The starting design is a 65-residue minibinder modelled against a bacterial manganese transport regulator.

Target sequence: MECERVGMHKNYLEENYLENIYMLSLEKEKVKHKDIMEKMKRAKSVVTKAIHILVEKRYLTYGEDKIVRLTDEGLHIAEKVYQKHVYLKELLLKVGIDTDTAEKEACDIEHVLSDDSFEKIKNYIKK

Starting binder sequence: SIEELYEELRRLARLMKIYANYYKYYRKKPSPDGKVEAAEARARWREYRREYKRVLKEYRRALAQ

Predicted starting complex, target first:
């Protein structure tokens, strides 16, 4: 909801959900609607809409058992976003930014930066 | 590079973890759909485990120089 209000592209919102569900899936055998609400601090109706959109796009499954699962396609997207997050956060920490700020800013940057730009930045820094 | 190999090992470990969690859930379901899903999760886990072992050999070789 807030991402849509600030004019973010749907891909950014979808990536944010997929990444958070990915992180929950690393911690839990069962990812429930409630877990997503708590992790993302979003209203029930907002999370429900996001889940249904992502199921329609075949990035998630959400069946009678009420368990949210990533498909192979969803995992691919989530893993790429997560790799950007980890890299950017560690980079920000390395230059002296505090942990809370680094986490927040990595999260913001990972959705704005294209895959191509991210790879070029990584390659430049490796020099 | 050694850093790239390390990052790949971490990526593969995460994927193995997720499919292991899916397997644990689906193996408890008493339905034919649960059995199919458990088998698929185990197959994906085995694929990533094979790749993990391959990358680990490269990583260890790179560390030993």
């Amino acid at each position: 909801m807030e991402c849509e209000r600030v004019g973010m592209h749907k891909n950014y919102l979808e990536e944010n959900y997929l990444e958070n569900i990915y992180m929950l899936s690393l911690e839990k055998e069962k990812v429930k609607h409630k877990d997503i609400m708590e992790k993302m601090k979003r209203a029930k109706s907002v999370v429900t809409k996001a889940i249904h959109i992502l199921v329609e796009k075949r990035y998630l499954t959400y069946g009678e058992d009420k368990i949210v699962r990533l498909t192979d396609e969803g995992l691919h997207i989530a893993e790429k976003v997560y790799q950007k997050h980890v890299y950017l956060k560690e980079l920000l920490l390395k230059v002296g930014i505090d942990t809370d700020t680094a986490e927040k800013e990595a999260c913001d940057i990972e959705h704005v930066l294209s895959d191509d730009s991210f790879e070029k930045i990584k390659n430049y820094i490796k020099k | 590079s050694i850093e790239e190999l390390y990052e790949e090992l971490r990526r593969l470990a995460r994927l193995m973890k997720i499919y292991a969690n899916y397997y644990k859930y689906y193996r408890k379901k008493p339905s034919p759909d649960g059995k199919v899903e458990a088998a698929e999760a185990r197959a994906r886990w085995r694929e990533y485990r094979r790749e993990y072992k391959r990358v680990l050999k490269e990583y260890r070789r790179a560390l030993a120089q």

The binder lies against the target mainly through its first helix. Binder Arg14 and Ile18 rest on target Tyr22 and Leu26, while binder Tyr19, Tyr22, Tyr25 and Tyr26 meet a surface running from target Leu75 to the loop bearing Asp65 and Arg69. From the second helix, binder Arg44 forms a salt bridge with target Asp72.

All structures and binding effects described here, however plausible, are computed rather than measured. Each variant mutates the best binder so far, called the parent sequence.

## Variant 1: positions 17, 18 and 33

Changing lysine 17 to glutamine, isoleucine 18 to valine and aspartate 33 to glutamate is a large predicted gain for binding. Binder Gln17 lies against target Leu26 as the lysine did, and Val18 keeps the isoleucine's contacts with target Tyr22, Ser25, Leu26 and Leu75. Position 33 makes no lasting contact in either form. A neutral neighbour and a smaller branched residue may suit this largely hydrophobic patch, but the unchanged contacts do not explain the gain. All three mutations are carried forward.

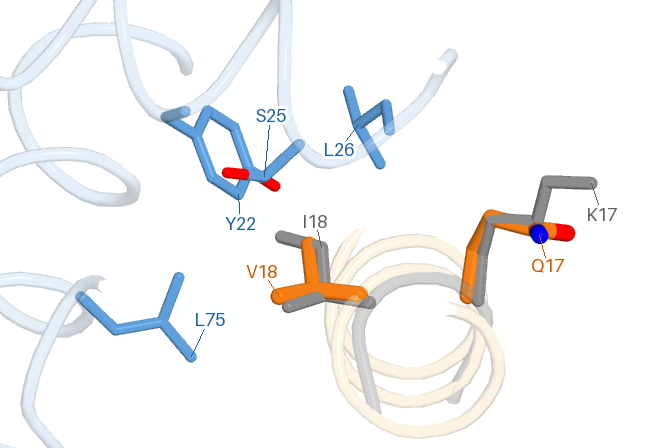
Isoleucine 18 to valine and lysine 17 to glutamine beside target Tyr22, Ser25, Leu26 and Leu75, with old side chains gray, new ones orange and target residues blue. In every panel, a dashed line is a polar contact in that particular model; the text goes by what most predictions agree on, which may be fewer bonds.

## Variant 2: positions 1, 24 and 25

With serine 1 to tryptophan, lysine 24 to tyrosine and tyrosine 25 to glutamate, predicted binding trails far behind that of the parent sequence. The variant cannot be placed reliably, so only the old contacts are informative. Binder Ser1 grazes target Lys126, Lys24 touches target Glu29, and Tyr25 covers target Glu29, Lys30 and Ile67 while hydrogen-bonding to Asp65. Replacing that ring with an acid between target carboxylates is a plausible cause.

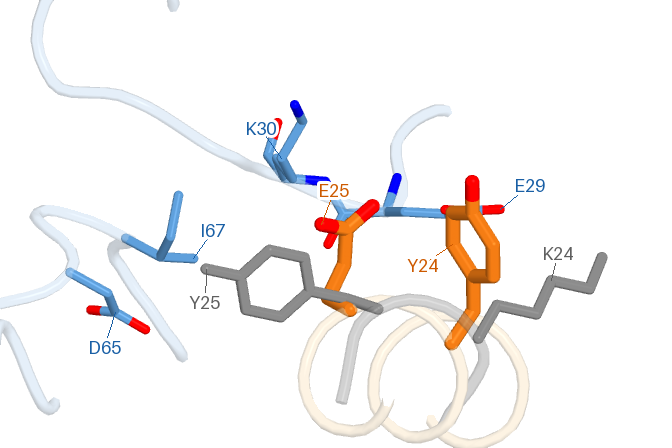
Lysine 24 to tyrosine and tyrosine 25 to glutamate, overlaid on the parent pose near target Glu29, Lys30, Asp65 and Ile67.

## Variant 3: positions 21, 22 and 37

Against the parent sequence, combining asparagine 21 to glutamine, tyrosine 22 to aspartate and glutamate 37 to glutamine likely loses heavily on binding. No dependable pose emerges. In the parent, binder Asn21 hydrogen-bonds to the backbone of target Ser25 and Leu26, and binder Tyr22 to that of target Leu70. Binder Tyr22 also leans on target Arg69, which pairs with binder Glu37. Backbone bonds demand exact reach, so a longer amide or a short acid could miss them.

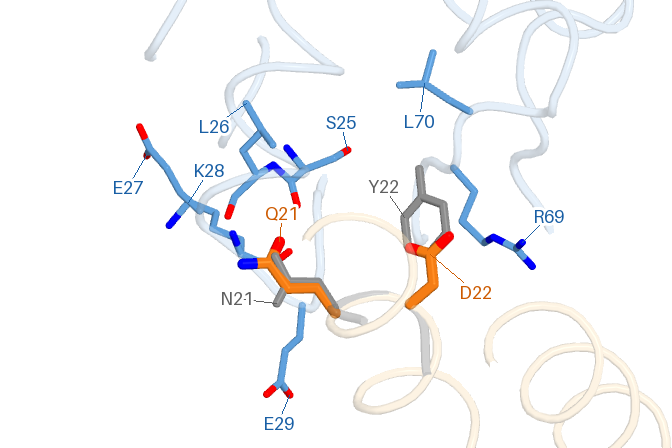
Asparagine 21 to glutamine and tyrosine 22 to aspartate, overlaid on the parent pose near target Ser25, Leu26, Arg69 and Leu70.

## Variant 4: positions 11, 18 and 26

For arginine 11 to asparagine, valine 18 to leucine and tyrosine 26 to methionine together, we would expect much weaker binding than the parent's. The variant's position is uncertain. Binder Arg11 and Tyr26 had rested on target Glu79 and Arg69, respectively. Leucine branches farther from the backbone than valine or isoleucine and may fit poorly beside target Leu26, although the other mutations could equally be responsible.

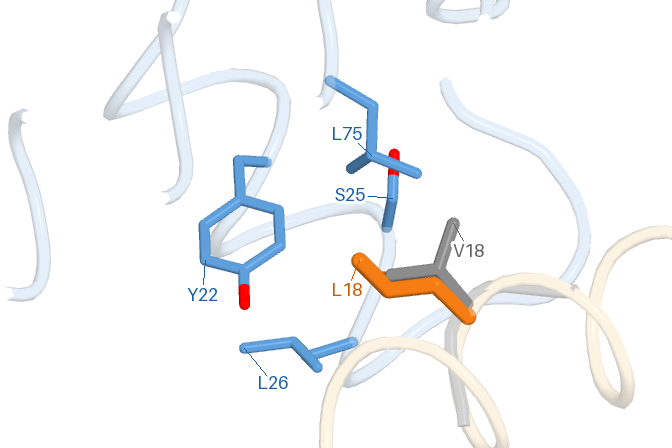
Valine 18 to leucine, overlaid on the parent pose among target Tyr22, Ser25, Leu26 and Leu75.

## Variant 5: positions 18, 28 and 44

Mutating valine 18 to threonine, lysine 28 to arginine and arginine 44 to tyrosine is a large predicted loss for binding. The model finds no convincing arrangement. Threonine would bring a hydroxyl to the hydrophobic patch, and tyrosine cannot reproduce the salt bridge from binder Arg44 to target Asp72. Position 28 keeps the charge that paired with target Glu29, making it the less likely cause.

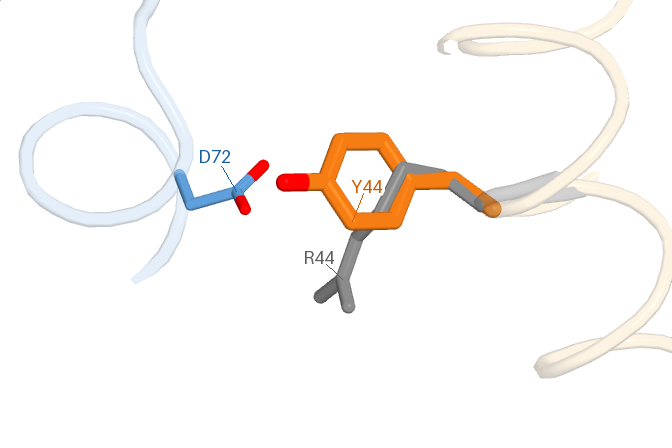
Arginine 44 to tyrosine, overlaid on the parent pose beside target Asp72.

## Variant 6: position 22

Predicted binding by the tyrosine 22 to lysine variant falls far short of the parent's. This mutation alone leaves the pose unresolved. The binder's tyrosine lies along target Arg69 and bonds to the Leu70 backbone, and lysine would replace that rigid ring with a flexible chain carrying the same charge as the arginine.

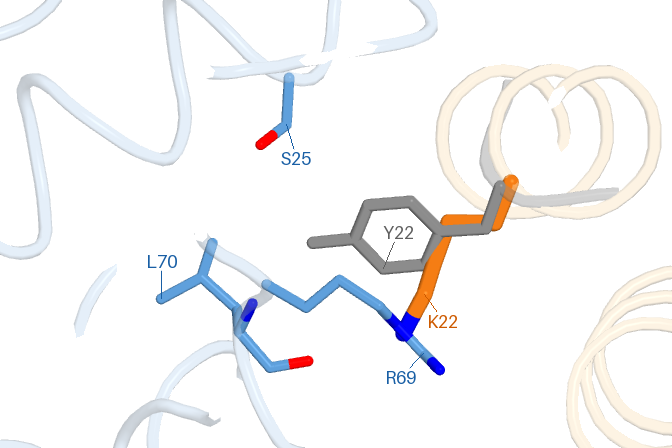
Tyrosine 22 to lysine, overlaid on the parent pose near target Ser25, Arg69 and Leu70.

## Variant 7: position 44

Against the parent sequence, arginine 44 to asparagine likely loses on binding by a wide margin. No trustworthy complex is obtained. Binder Arg44 both presses against target Asp72 and balances its charge. Asparagine, like the tyrosine tried earlier, is neutral, which suggests that the ion pair helps anchor the second helix.

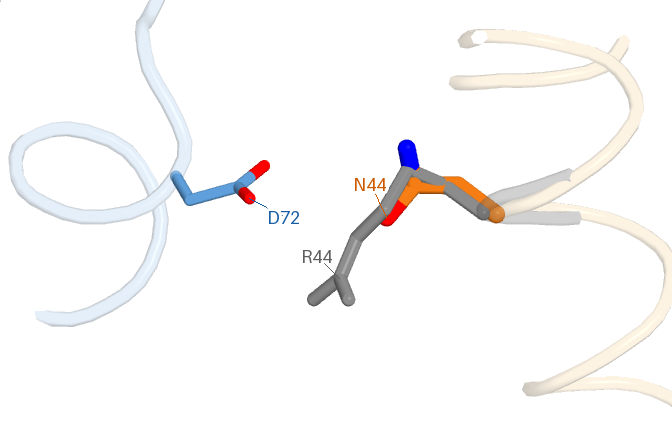
Arginine 44 to asparagine, overlaid on the parent pose beside target Asp72.

## Variant 8: position 21

For asparagine 21 to phenylalanine, we would expect binding far weaker than the parent's. The binder's placement becomes doubtful. Its Asn21 sits against target Lys28 and bonds to the backbone of Ser25 and Leu26, where a target helix ends. Phenylalanine cannot supply those bonds and may be too bulky.

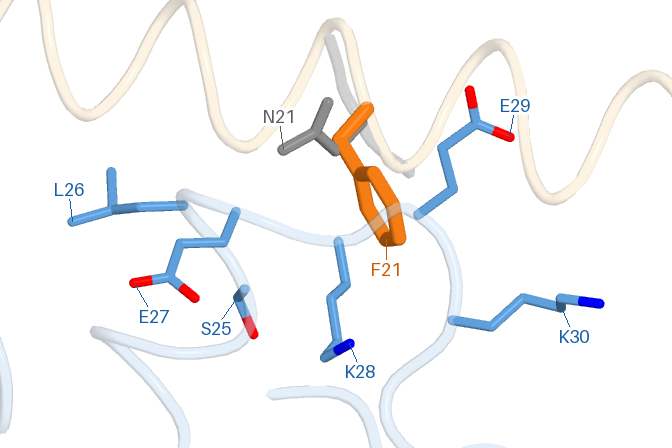
Asparagine 21 to phenylalanine, overlaid on the parent pose beside target Ser25 through Lys30.

## Variant 9: positions 1, 19 and 21

Changing serine 1 to phenylalanine, tyrosine 19 to arginine and asparagine 21 to leucine is a large computed loss for binding. The new contacts cannot be assigned with confidence. Binder Tyr19 had hydrogen-bonded to target Asp72 and covered Leu75; arginine might serve the acid but suit the leucine less well. Binder Leu21, although close to asparagine in size, lacks its hydrogen-bonding amide.

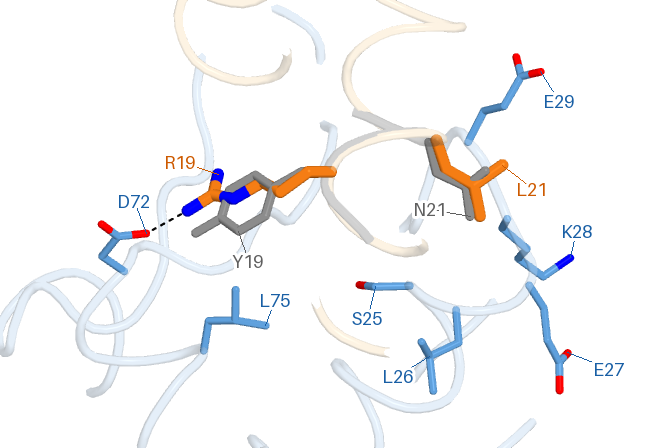
Asparagine 21 to leucine and tyrosine 19 to arginine near target Ser25, Leu26, Asp72 and Leu75.

## Variant 10: positions 7, 22 and 25

With glutamate 7 to threonine, tyrosine 22 to phenylalanine and tyrosine 25 to glycine, modelled binding lags far behind the parent's. No pose is well supported. The mutations remove the acid that paired with target Lys122, the hydroxyl able to reach the target Leu70 backbone, and the ring over target Ile67. Glycine may also weaken the helix, so the hydroxyl's own worth remains unknown.

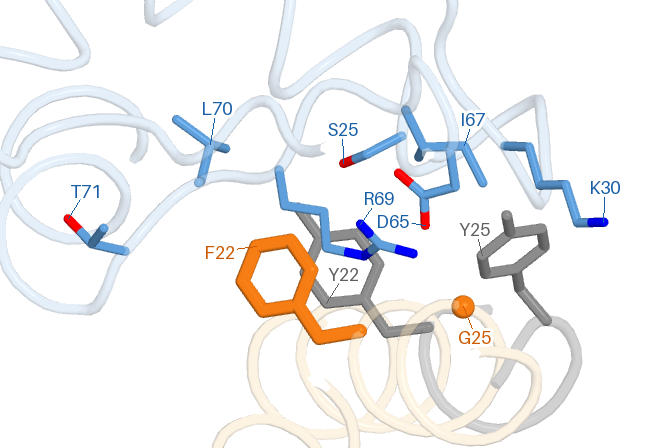
Tyrosine 22 to phenylalanine and tyrosine 25 to glycine near target Lys30, Ile67, Arg69 and Leu70.

## Variant 11: position 37

Against the parent sequence, glutamate 37 to isoleucine likely wins on binding by a wide margin. On the binder's second helix, a salt bridge to target Arg69 gives way to nonpolar contact with the same residue. An exposed ion pair can be worth little in water, and covering the arginine's aliphatic stem may be worth more.

Elsewhere, binder Tyr26 takes over from Tyr25 in hydrogen-bonding to target Asp65. Binder Arg10 regains its starting salt bridge to target Glu90, while binder Lys28 loses its bridge to target Glu29. Ile37 joins the parent sequence.

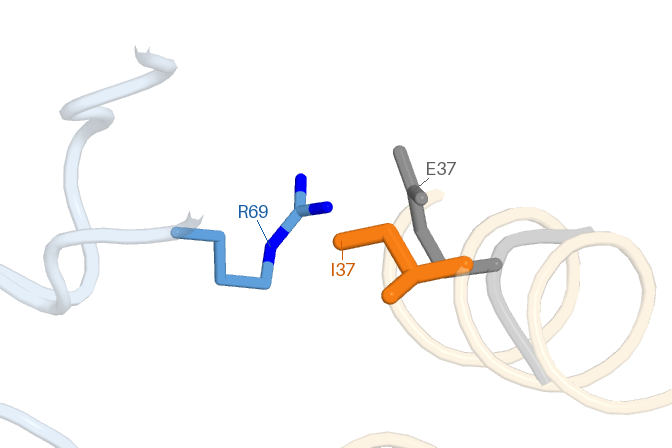
Glutamate 37 to isoleucine beside target Arg69.

## Variant 12: position 22

For tyrosine 22 to tryptophan, we would expect much weaker binding than the new parent's. The complex is no longer well defined, so aromatic character alone appears insufficient. The larger indole may be unable to lie along target Arg69 while bonding to the Leu70 backbone as tyrosine does.

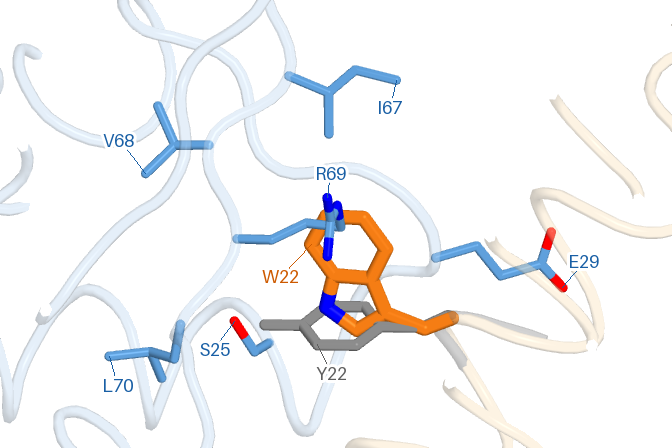
Tyrosine 22 to tryptophan, overlaid on the parent pose near target Ser25, Ile67, Arg69 and Leu70.

## Variant 13: position 44

Arginine 44 to asparagine, now in the Ile37 background, is again a large predicted loss for binding. The pose is once more indeterminate. The nearby isoleucine apparently cannot compensate for removing the charge that pairs with target Asp72.

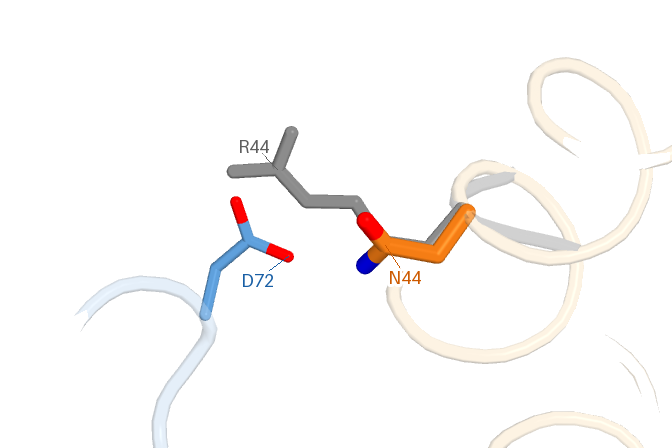
Arginine 44 to asparagine, overlaid on the current parent pose beside target Asp72.

## Variant 14: positions 11, 15 and 32

With arginine 11 to lysine, leucine 15 to histidine and proline 32 to alanine, predicted binding surpasses that of the parent sequence. Binder Lys11 stays against target Glu79, His15 inherits the leucine's contact with target Leu75, and position 32 remains without a stable target partner. Binder Tyr22 gains a hydrogen bond to target Ser25, while binder Val18 loses touch with target Leu75 and binder Arg10 with target Glu90. These shifts suggest a small reseating of the helix but single out no mutation. All three are retained.

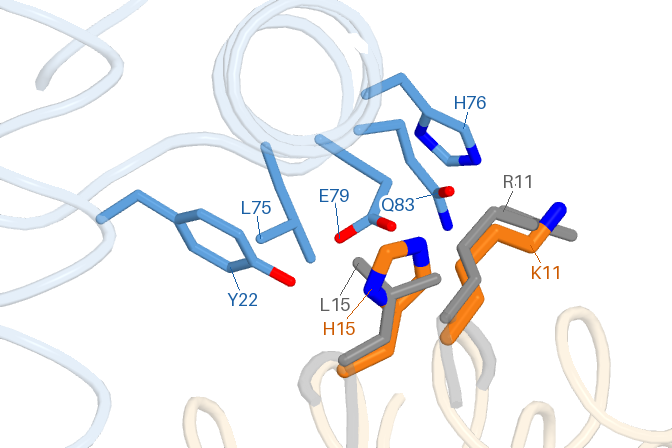
Leucine 15 to histidine and arginine 11 to lysine near target Tyr22, Leu75, His76 and Glu79.

## Variant 15: positions 21, 22 and 27

Against the parent sequence, combining asparagine 21 to aspartate, tyrosine 22 to asparagine and arginine 27 to lysine likely loses heavily on binding. The variant finds no credible placement. Aspartate cannot donate hydrogen bonds to the target's backbone carbonyls, and binder Asn22 is probably too short to bridge target Ser25 and Leu70. Binder Arg27 had no persistent target contact.

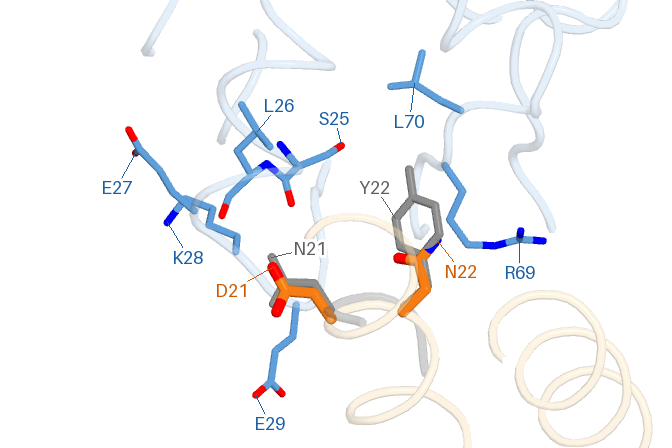
Tyrosine 22 to asparagine and asparagine 21 to aspartate, overlaid on the parent pose near target Ser25, Leu26, Arg69 and Leu70.

## Variant 16: positions 11, 21 and 24

For lysine 11 to arginine, asparagine 21 to aspartate and lysine 24 to tyrosine, we would expect binding far below the parent's. The orientation is again unreliable. Binder Arg11 was tolerated against target Glu79 in earlier parents, so suspicion falls on the other two mutations. These remove the amide that bonds to the target backbone and the positive charge beside target Glu29.

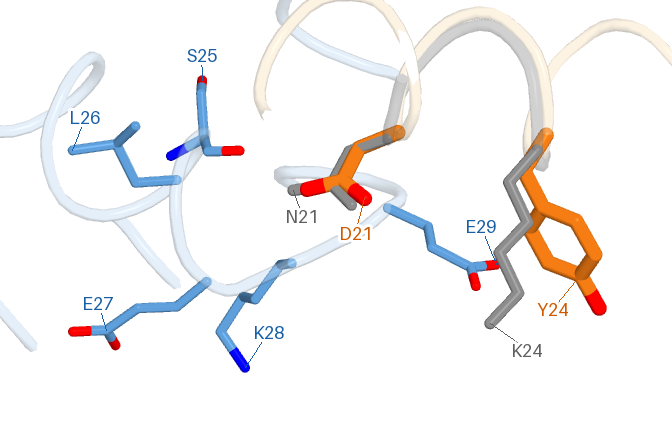
Asparagine 21 to aspartate and lysine 24 to tyrosine, overlaid on the parent pose beside target Ser25 through Glu29.

## Variant 17: positions 4, 7 and 26

Mutating glutamate 4 to tyrosine, glutamate 7 to serine and tyrosine 26 to glutamate is a large predicted loss for binding. Here the contacts can be followed. Binder Glu26 stays against target Arg69 and forms a salt bridge with it, but trades the hydrogen bond to target Asp65 for a close approach of like charges. Binder Tyr4 loses the salt bridge to target Lys126, and position 7 still only brushes target Gln83. Repulsion and the lost bonds probably outweigh both the new ion pair and added contact between binder Tyr22 and target Ser25.

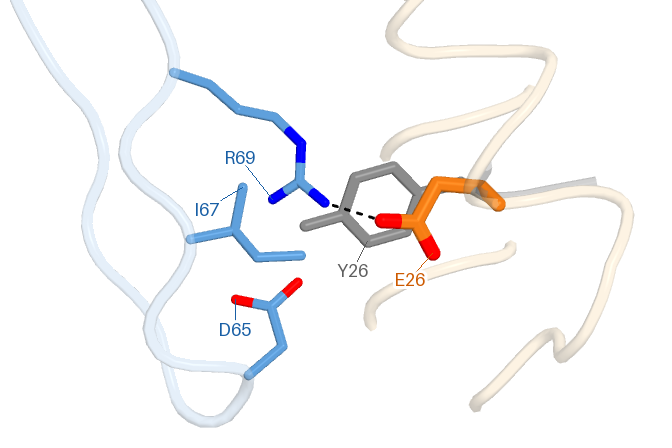
Tyrosine 26 to glutamate near target Asp65, Ile67 and Arg69.

## What the predictions favor

The best design overall is variant 14, which has a confidently modelled interface and is predicted to bind far better than the start. It carries Lys11, His15, Gln17, Val18, Ala32, Glu33 and Ile37.

Final binder sequence: SIEELYEELRKLARHMQVYANYYKYYRKKPSAEGKVIAAEARARWREYRREYKRVLKEYRRALAQ

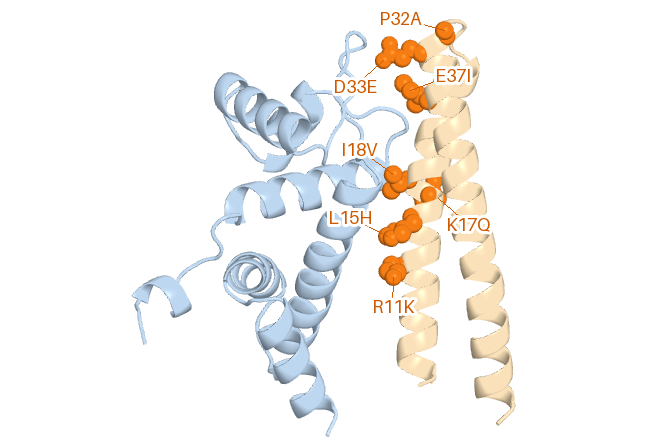
The final complex, with the target pale blue, the binder pale orange and side chains that differ from the start as orange spheres.

Single mutations give the firmest guidance. The predictions favor a small amide at binder position 21 for the backbone of target Ser25 and Leu26, and tyrosine at 22 to span target Ser25, Arg69 and Leu70. They also favor arginine at 44 for target Asp72, and nonpolar isoleucine over glutamate at 37 against target Arg69.

Support is weaker for residues changed only in combination. These include a compact hydrophobic side chain at binder position 18 over target Tyr22 and Leu26, and tyrosines at 19, 25 and 26 against target Leu75, Ile67 and Arg69, respectively. Binder Arg14, paired with target Glu79, persists untested. The changes to avoid are bulk or loss of the amide at binder position 21, replacement of tyrosine at 22, loss of positive charge at 44 and, more tentatively, acids near target Glu29 and Asp65.